Changing an antibody Fv against a heavy-metal-associated domain

The target is a heavy-metal-associated domain-containing protein from Promicromonospora: MRTTELYVNTGTCEHCRRALFTELSAVPGVWRVRIDATSGLVTFRTLSPVDRTRVETAVTDAGFEVRAWR

The starting Fv, numbered sequentially along each chain, is: VH: EVQLVESGAEVKKPGASVKVSCKASGYGVGFARIHWVRQAPGQRLEWMGWILLGFTGLKYSQKFQDRVTITRDTSASTAYMELSSLRSEDTAIYYCARDDLGYDEEGGTYYYSPFAYWGQGTLVTVSS VL: QSALTQPASVSGSPGQSITISCTGTSSDIGVFDLVSWFQQHPGKAPKLMLYDVSKRPSGVSSRFSGSKSGNTASLTISGLQAEDEADYYCSSRTSDNTYVFGGGTKLTVL

The predicted pose of the binder on its target:
């Protein structure tokens, strides 16, 4: 069980962050998505290393940009 | 405020299909999954699948995937479940249920409460 | 894939505490903290009582609590009341974003 972290763009509306949560939560194996509006830190739980391409697709589909992975 | 209103009861013959609608309203309806769950008389709940009304997302139960089709009309905030090749054992109440997407201020996180709101149920009777 | 396992029935007297178990596998309950519990009175739709193992929705009495150990989740009802007599179901999310329900437990209040 792992916590995965990445940063997205900031200055986003609450409606936009709900969309991000919805898109990320739909990615297989992802749960407990957290979004810090101030820092742009996004964290979530997985059992194994997540497919970064699927996560990046979910982020861009929600209208966000991936700034960095940790 | 959140409401799920299902279409009326149906009587069908074996081999036919049935399509049940679930009109959803209330705050956050576009972000929530709409689940379909059935219950035969005196039997357990069986999960059939879910669909997102406002986003791409659709999952089926392995048990039902060959006979069930779940669709939506986003502009009408309505989900549909169609079950084909009906048999007598498909006699059941068919529920739609909606997640609640909440925000936990103490933890600073969003969360789903799955199946937080339920429709009134649609009785489908399959008899010859 | 398989239903979660619950006891068929449980009984208790008013004022007692009772516990209903829900046993899954390492592919659902054993790995996720995504267990929900539902109460269903005859002729009614199920009502969500707990989610995320132990969290209560607004309006649900603190008499209802939940826990998890290994592959088994538990619902505990303290201060048992006559209106608690109902069927109780657990559910769990899986890694592929599907759901499974338990077989249900009939709670009788004697």

All structures and effects described here are model predictions, untested by experiment.

What happens when VH takes L52Y in CDR-H2 and Y110D in CDR-H3? The variant comes out far behind in the prediction. In the parent sequence, VH Leu52 rests on target Thr22, while VH Tyr110 hydrogen-bonds to Glu14 and lies against Glu14, Arg17, Arg18 and Phe21 of the target helix. The variant cannot be placed reliably. Aspartate removes a broad ring and brings negative charge near target Glu14, but either change could be responsible.

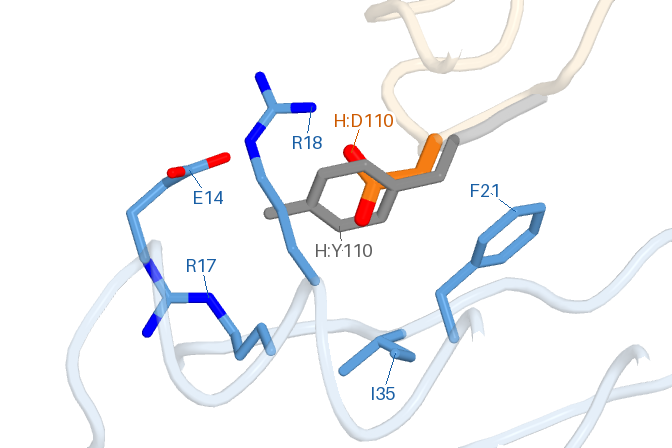
VH Y110D is overlaid on the parent pose near target Glu14, Arg17, Arg18 and Phe21, with the old side chain gray, the new one orange and target residues blue. In every panel, a dashed line is a polar contact in that particular model; the text counts only contacts that most of the models share.

How does VL respond to F32R in CDR-L1 with S95N in CDR-L3? The pair is predicted to be neutral and is not kept. VL Arg32 lies against target Trp31 as the phenylalanine does, plausibly because arginine's flat end also suits an aromatic face. VL Asn95 preserves a backbone-to-backbone hydrogen bond with target Gly29, which needs no particular side chain.

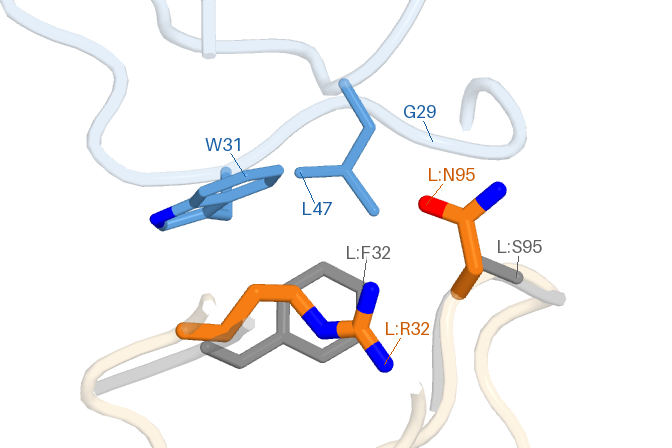
VL F32R and S95N are shown with target Gly29, Trp31 and Leu47.

What about VH Y27L, in CDR-H1, together with VH Y110W? Predicted affinity is much lower, and no dependable pose emerges. VH Tyr27 only grazes target Arg18, so the bulkier ring at the heavily engaged position 110 is the likelier cause, though the pair cannot prove it.

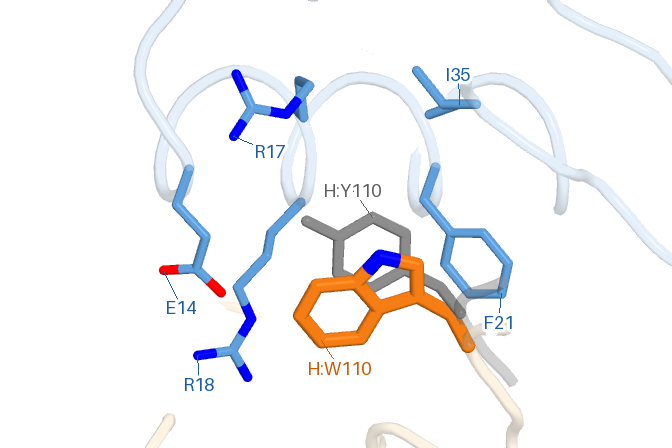
VH Y110W is shown with target Glu14, Arg17, Arg18 and Phe21.

Where do VH F31N and VL D33Y, each in its chain's first CDR, lead? This variant is expected to be a far weaker binder, with an uncertain pose. VH Phe31 covers His15, Arg18 and Ala19 on the target helix, whereas VL Asp33 merely brushes target Arg32. A small polar asparagine probably cannot replace that cover, but the VL change may contribute.

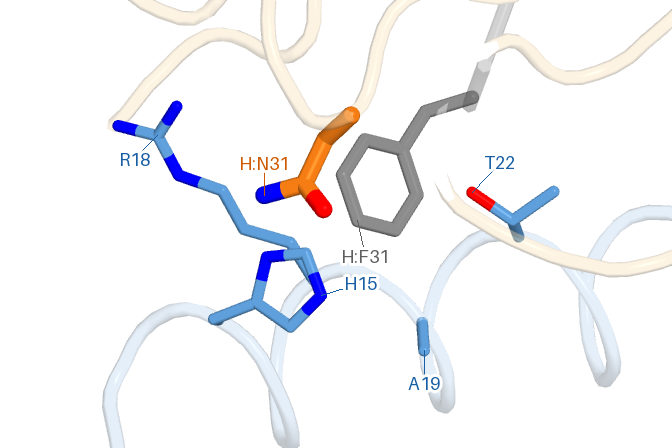
VH F31N is shown with target His15, Arg18, Ala19 and Thr22.

What does VH Y27Q do alone? It is predicted to be beneficial, and the variant becomes the parent sequence. Glutamine gives up tyrosine's faint touch on target Arg18 and finds no lasting partner. Elsewhere, VH Trp50 settles against target Ala26, and VL Lys55 no longer sits close to the like charge of target Arg32. Backbone hydrogen bonds from VH Leu101 to target Arg18 and from VL Ser95 to target Gly29 disappear. These mixed shifts do not clearly explain the gain.

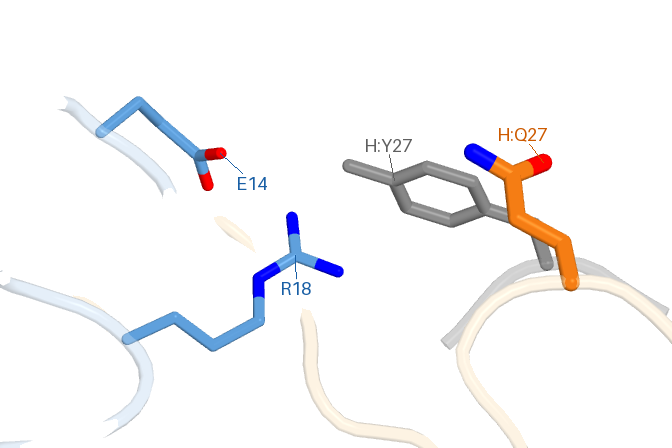
VH Y27Q is shown with target Glu14 and Arg18.

Does adding a hydroxyl through VL F32Y matter? The prediction is essentially level, so phenylalanine stays. Both rings lie against Trp31 in the target's loop, and the hydroxyl adds no hydrogen bond to the target. VH Trp50 loses its contact with target Ala26, at no evident net cost.

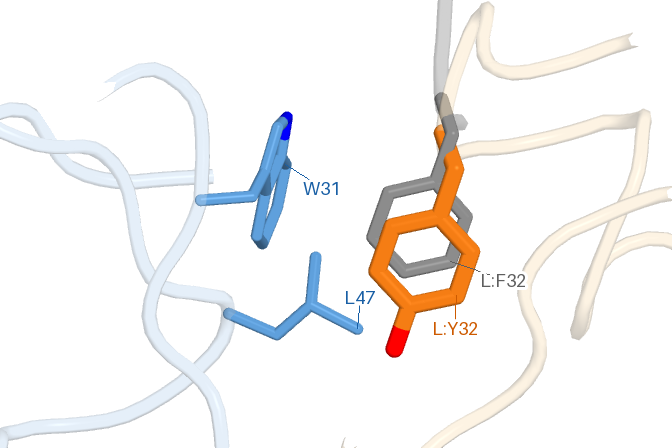
VL F32Y is shown with target Trp31 and Leu47.

How does VH Y110V fare? It is strongly deleterious in the prediction, leaving the binding mode unresolved. The parent's tyrosine hydrogen-bonds to both the side chain and backbone of target Glu14 and presses against Arg17, Arg18 and Phe21. This single change shows that position 110 matters. Valine is hydrophobic, but probably too short to span that surface.

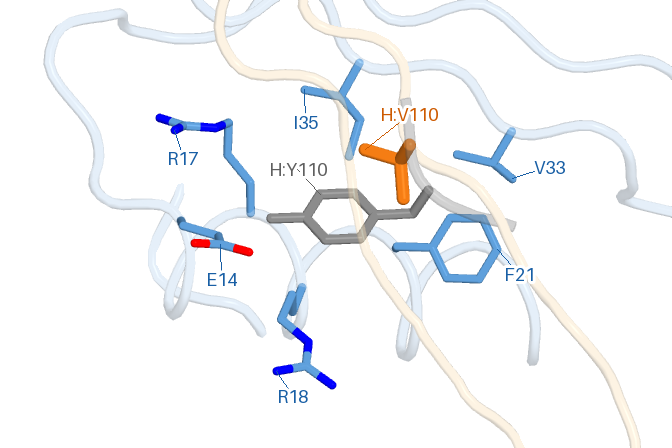
VH Y110V is shown with target Glu14, Arg17, Arg18 and Phe21.

What follows from two aspartates, VH G108D in CDR-H3 and VL F32D? The variant falls far behind in the prediction and has no trustworthy pose. VH Gly108 only skims target Ile35, and VL Phe32 sits against target Trp31. Short, charged side chains are poor partners for such nonpolar groups, and replacing glycine may also strain the loop. The effects cannot be separated.

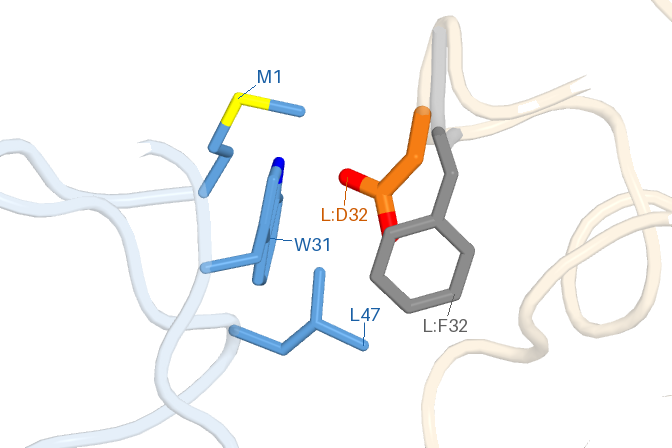
VL F32D is overlaid on the parent pose near target Met1, Trp31 and Leu47.

What if CDR-H3 exchanges aromatics through VH Y110W and Y112F? The result is markedly inferior by the computed score. VH Trp110 touches target Glu14, Arg18 and Phe21, but loses Arg17 and the hydrogen bonds to Glu14. VH Phe112 keeps target Phe21 and lets go of Ser25. Both variants with tryptophan at 110 do badly, which suggests a poor fit, although each carries another change.

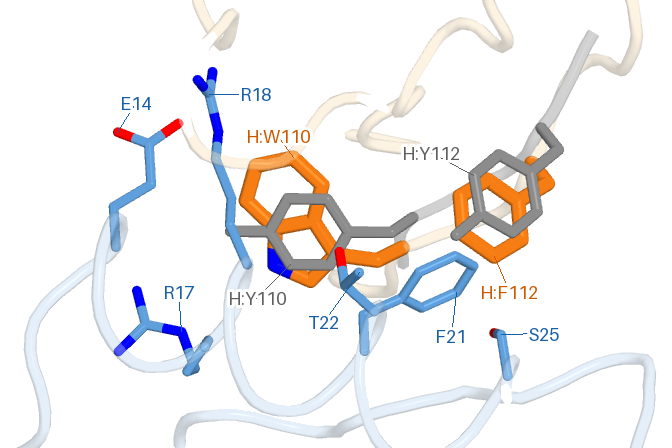
VH Y110W and Y112F are shown with target Glu14, Arg17, Arg18, Phe21 and Ser25.

What comes of VH G28L and R33P, both in CDR-H1? The variant comes out ahead in the prediction and is the new parent sequence. Neither original residue holds a steady contact with the target. VH Leu28 now lies against target Arg18, whose long side chain offers nonpolar surface, while VH Pro33 makes no stable contact. Target Thr22 also gains hydrogen bonds with the VH Phe31 backbone and with VH Tyr112. Leucine may add packing and proline may shape the loop, but the credit belongs to the pair.

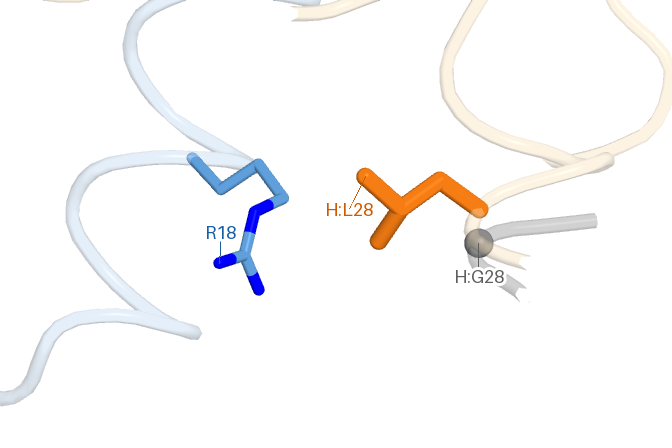
VH G28L is shown with target Arg18.

How does the polar change VH Y110N behave here? Predicted affinity drops sharply, and the model cannot settle on a pose. In this parent sequence the tyrosine rests on target Arg17, Arg18 and Phe21, with no hydrogen bond to Glu14. Asparagine can form hydrogen bonds, but presumably lacks the surface to replace the ring.

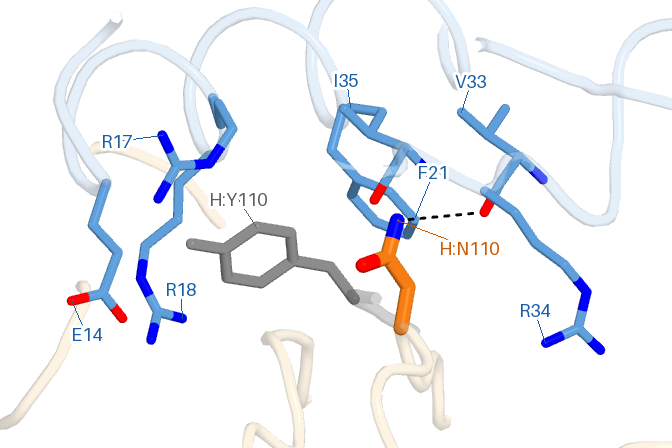
VH Y110N is shown with target Glu14, Arg17, Arg18 and Phe21.

And VH Y110V, now in the current parent sequence? It is again expected to be a much weaker binder, with no reliable placement. The contacts gained around CDR-H1 apparently cannot make up for losing the ring against target Arg17, Arg18 and Phe21.

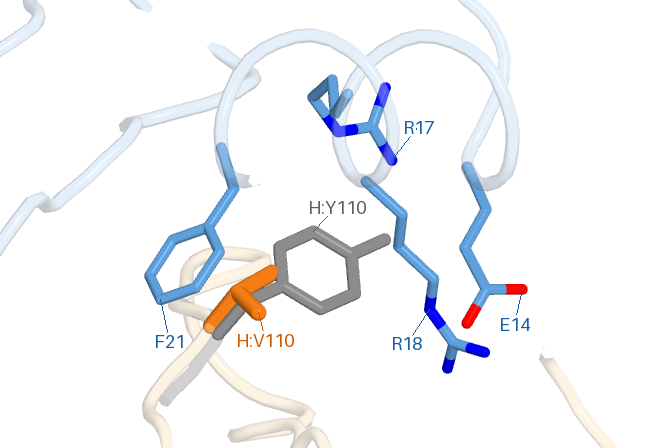
VH Y110V is shown with target Glu14, Arg17, Arg18 and Phe21.

What is the effect of VH Y111H, in CDR-H3, with VL F32L? It is neutral in the prediction, and the parent sequence stands. Histidine, like tyrosine, only just reaches target Phe21. VL Leu32 keeps the contact with target Trp31, and VL Ser95 picks up target Leu47. VL position 32 seems to need some bulk, though not necessarily a ring.

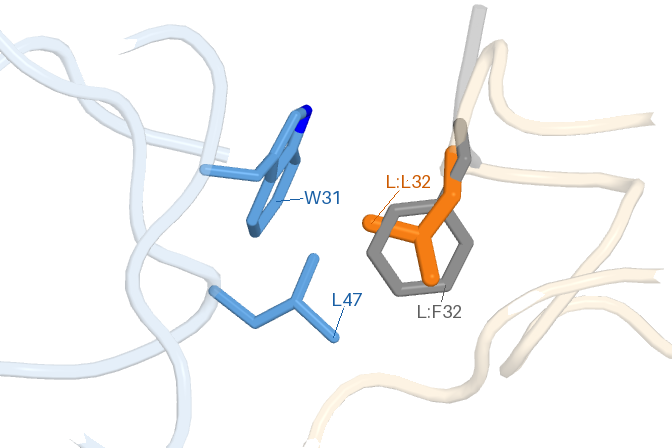
VL F32L is shown with target Trp31 and Leu47.

What happens with VL D33E in CDR-L1 and VL R93Y in CDR-L3? The variant is expected to be a stronger binder, and both changes are carried forward. VL Glu33 retains the backbone hydrogen bond to target Arg32 but lacks the salt bridge that aspartate makes with target Arg45 in the parent. At VL 93, a hydrogen bond to the target Val30 backbone gives way to tyrosine packing against target Trp31. VL Val31 also loses target Leu47. The new aromatic contact may outweigh these losses, though neither change is tested alone.

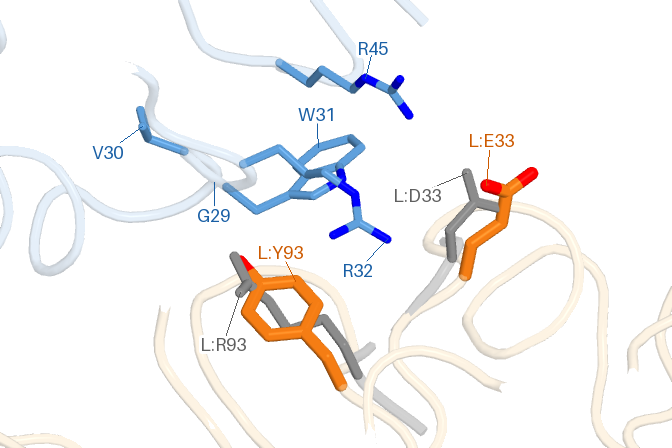
VL R93Y and D33E are shown with target Val30, Trp31, Arg32 and Arg45.

How do VH F55R in CDR-H2 and VH T109Q in CDR-H3 compare with the parent? They are predicted to be heavily deleterious. VH Phe55 spreads over target Ala19, Thr22 and Glu23, whereas arginine keeps only Glu23, forming a salt bridge with it. VH Gln109 hardly reaches target Arg34, the strand residue on which threonine rests. VL Glu33 gains a salt bridge with target Arg32, and VH Phe31 packs against target Thr22, yet these additions seem not to repay the lost packing.

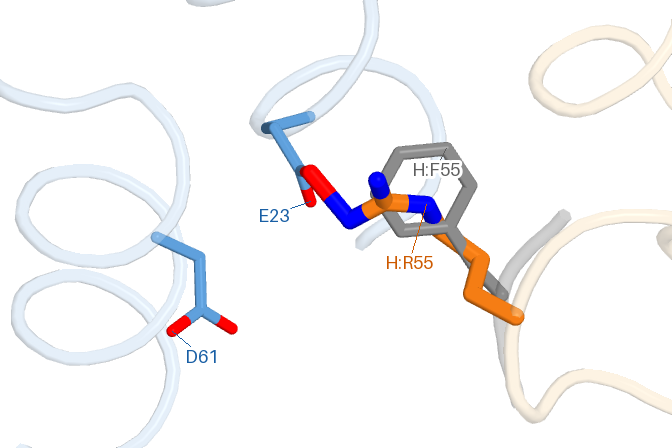
VH F55R is shown with target Glu23 and Asp61, the parent binder overlaid on the new pose.

What does removing a hydroxyl through VH Y110F do? Predicted affinity is about unchanged, and tyrosine is retained. Phenylalanine covers target Arg17, Arg18 and Phe21 and also touches Glu14. Set beside valine and asparagine, this suggests that the six-membered ring is what counts, and that the hydroxyl is dispensable in this parent.

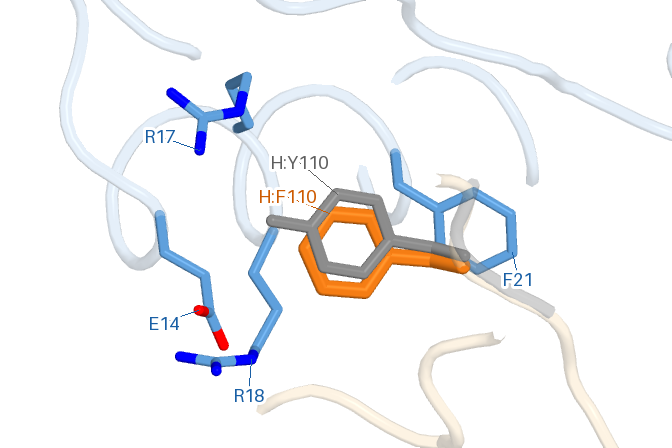
VH Y110F is shown with target Glu14, Arg17, Arg18 and Phe21.

What about VH F31P in CDR-H1? The variant lands far behind in the prediction. Proline keeps the backbone hydrogen bond to target Thr22 and packs against that residue, but leaves target His15, Arg18 and Ala19. VH Leu28 loses target Arg18 as well. As with the earlier asparagine variant, the missing ring is a plausible cause, and proline may also distort the loop.

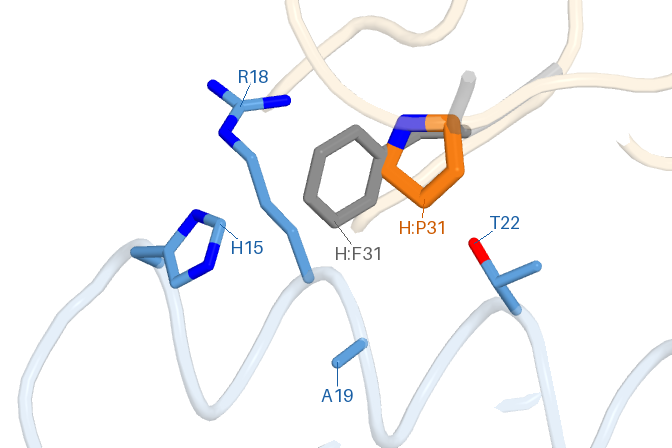
VH F31P is shown with target His15, Arg18, Ala19 and Thr22.

How does CDR-H2 take VH L52V with F55M? The pair is greatly inferior by the computed score. VH Val52 still touches target Thr22, and VH Met55 still meets target Ala19, Thr22 and Glu23. VH Thr56 even gains packing and hydrogen bonds with target Glu23. The contacts therefore do not explain the drop, though a shorter valine and a flexible methionine might fit less snugly.

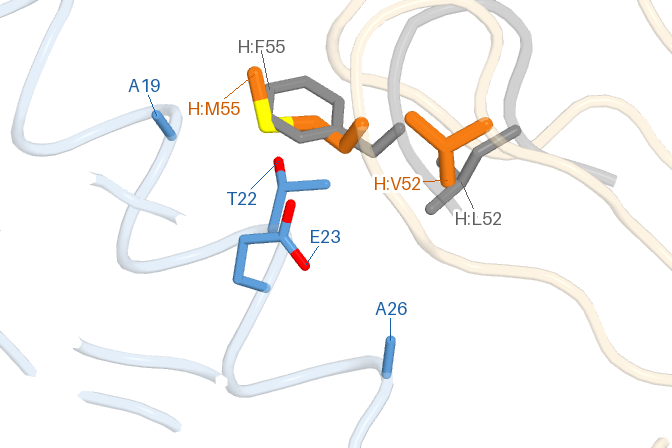
VH L52V and F55M are shown with target Ala19, Thr22, Glu23 and Ala26.

The best design overall carries VH Y27Q, G28L and R33P with VL D33E and R93Y. It comes out far ahead of the start in the prediction, with a confidently modelled interface, and its sequence is: VH: EVQLVESGAEVKKPGASVKVSCKASGQLVGFAPIHWVRQAPGQRLEWMGWILLGFTGLKYSQKFQDRVTITRDTSASTAYMELSSLRSEDTAIYYCARDDLGYDEEGGTYYYSPFAYWGQGTLVTVSS VL: QSALTQPASVSGSPGQSITISCTGTSSDIGVFELVSWFQQHPGKAPKLMLYDVSKRPSGVSSRFSGSKSGNTASLTISGLQAEDEADYYCSSYTSDNTYVFGGGTKLTVL

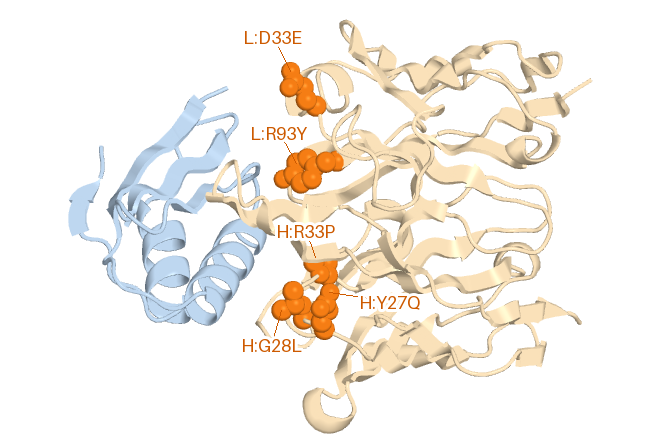
The final complex is shown with the target pale blue, the binder pale orange and the changed side chains as orange spheres.

The predictions favor broad packing by VH along the target helix. The clearest preferences are tyrosine or phenylalanine at VH 110, against target Arg17, Arg18 and Phe21, and phenylalanine at VH 31, against target His15, Arg18 and Ala19. Paired changes also support keeping VH Leu52 and Phe55 around target Thr22 and Glu23. VH Leu28, introduced with Pro33, adds cover on target Arg18, and VH Tyr112 contacts target Phe21 and Thr22.

On VL, the predictions favor sizeable side chains around target Trp31, supplied by Phe32, Leu34 and Tyr93. Position 32 is permissive, accepting tyrosine and, in paired variants, leucine or arginine. VL Asp52 provides a salt bridge to target Arg32, and VL Asn97 hydrogen-bonds to the target's backbone, though neither is varied.

The predictions disfavor small side chains at VH 110 and proline at VH 31. With less certainty, they also disfavor tryptophan at VH 110, asparagine at VH 31, aspartate at VL 32, and trading the ring at VH 55 for a salt bridge or a flexible chain.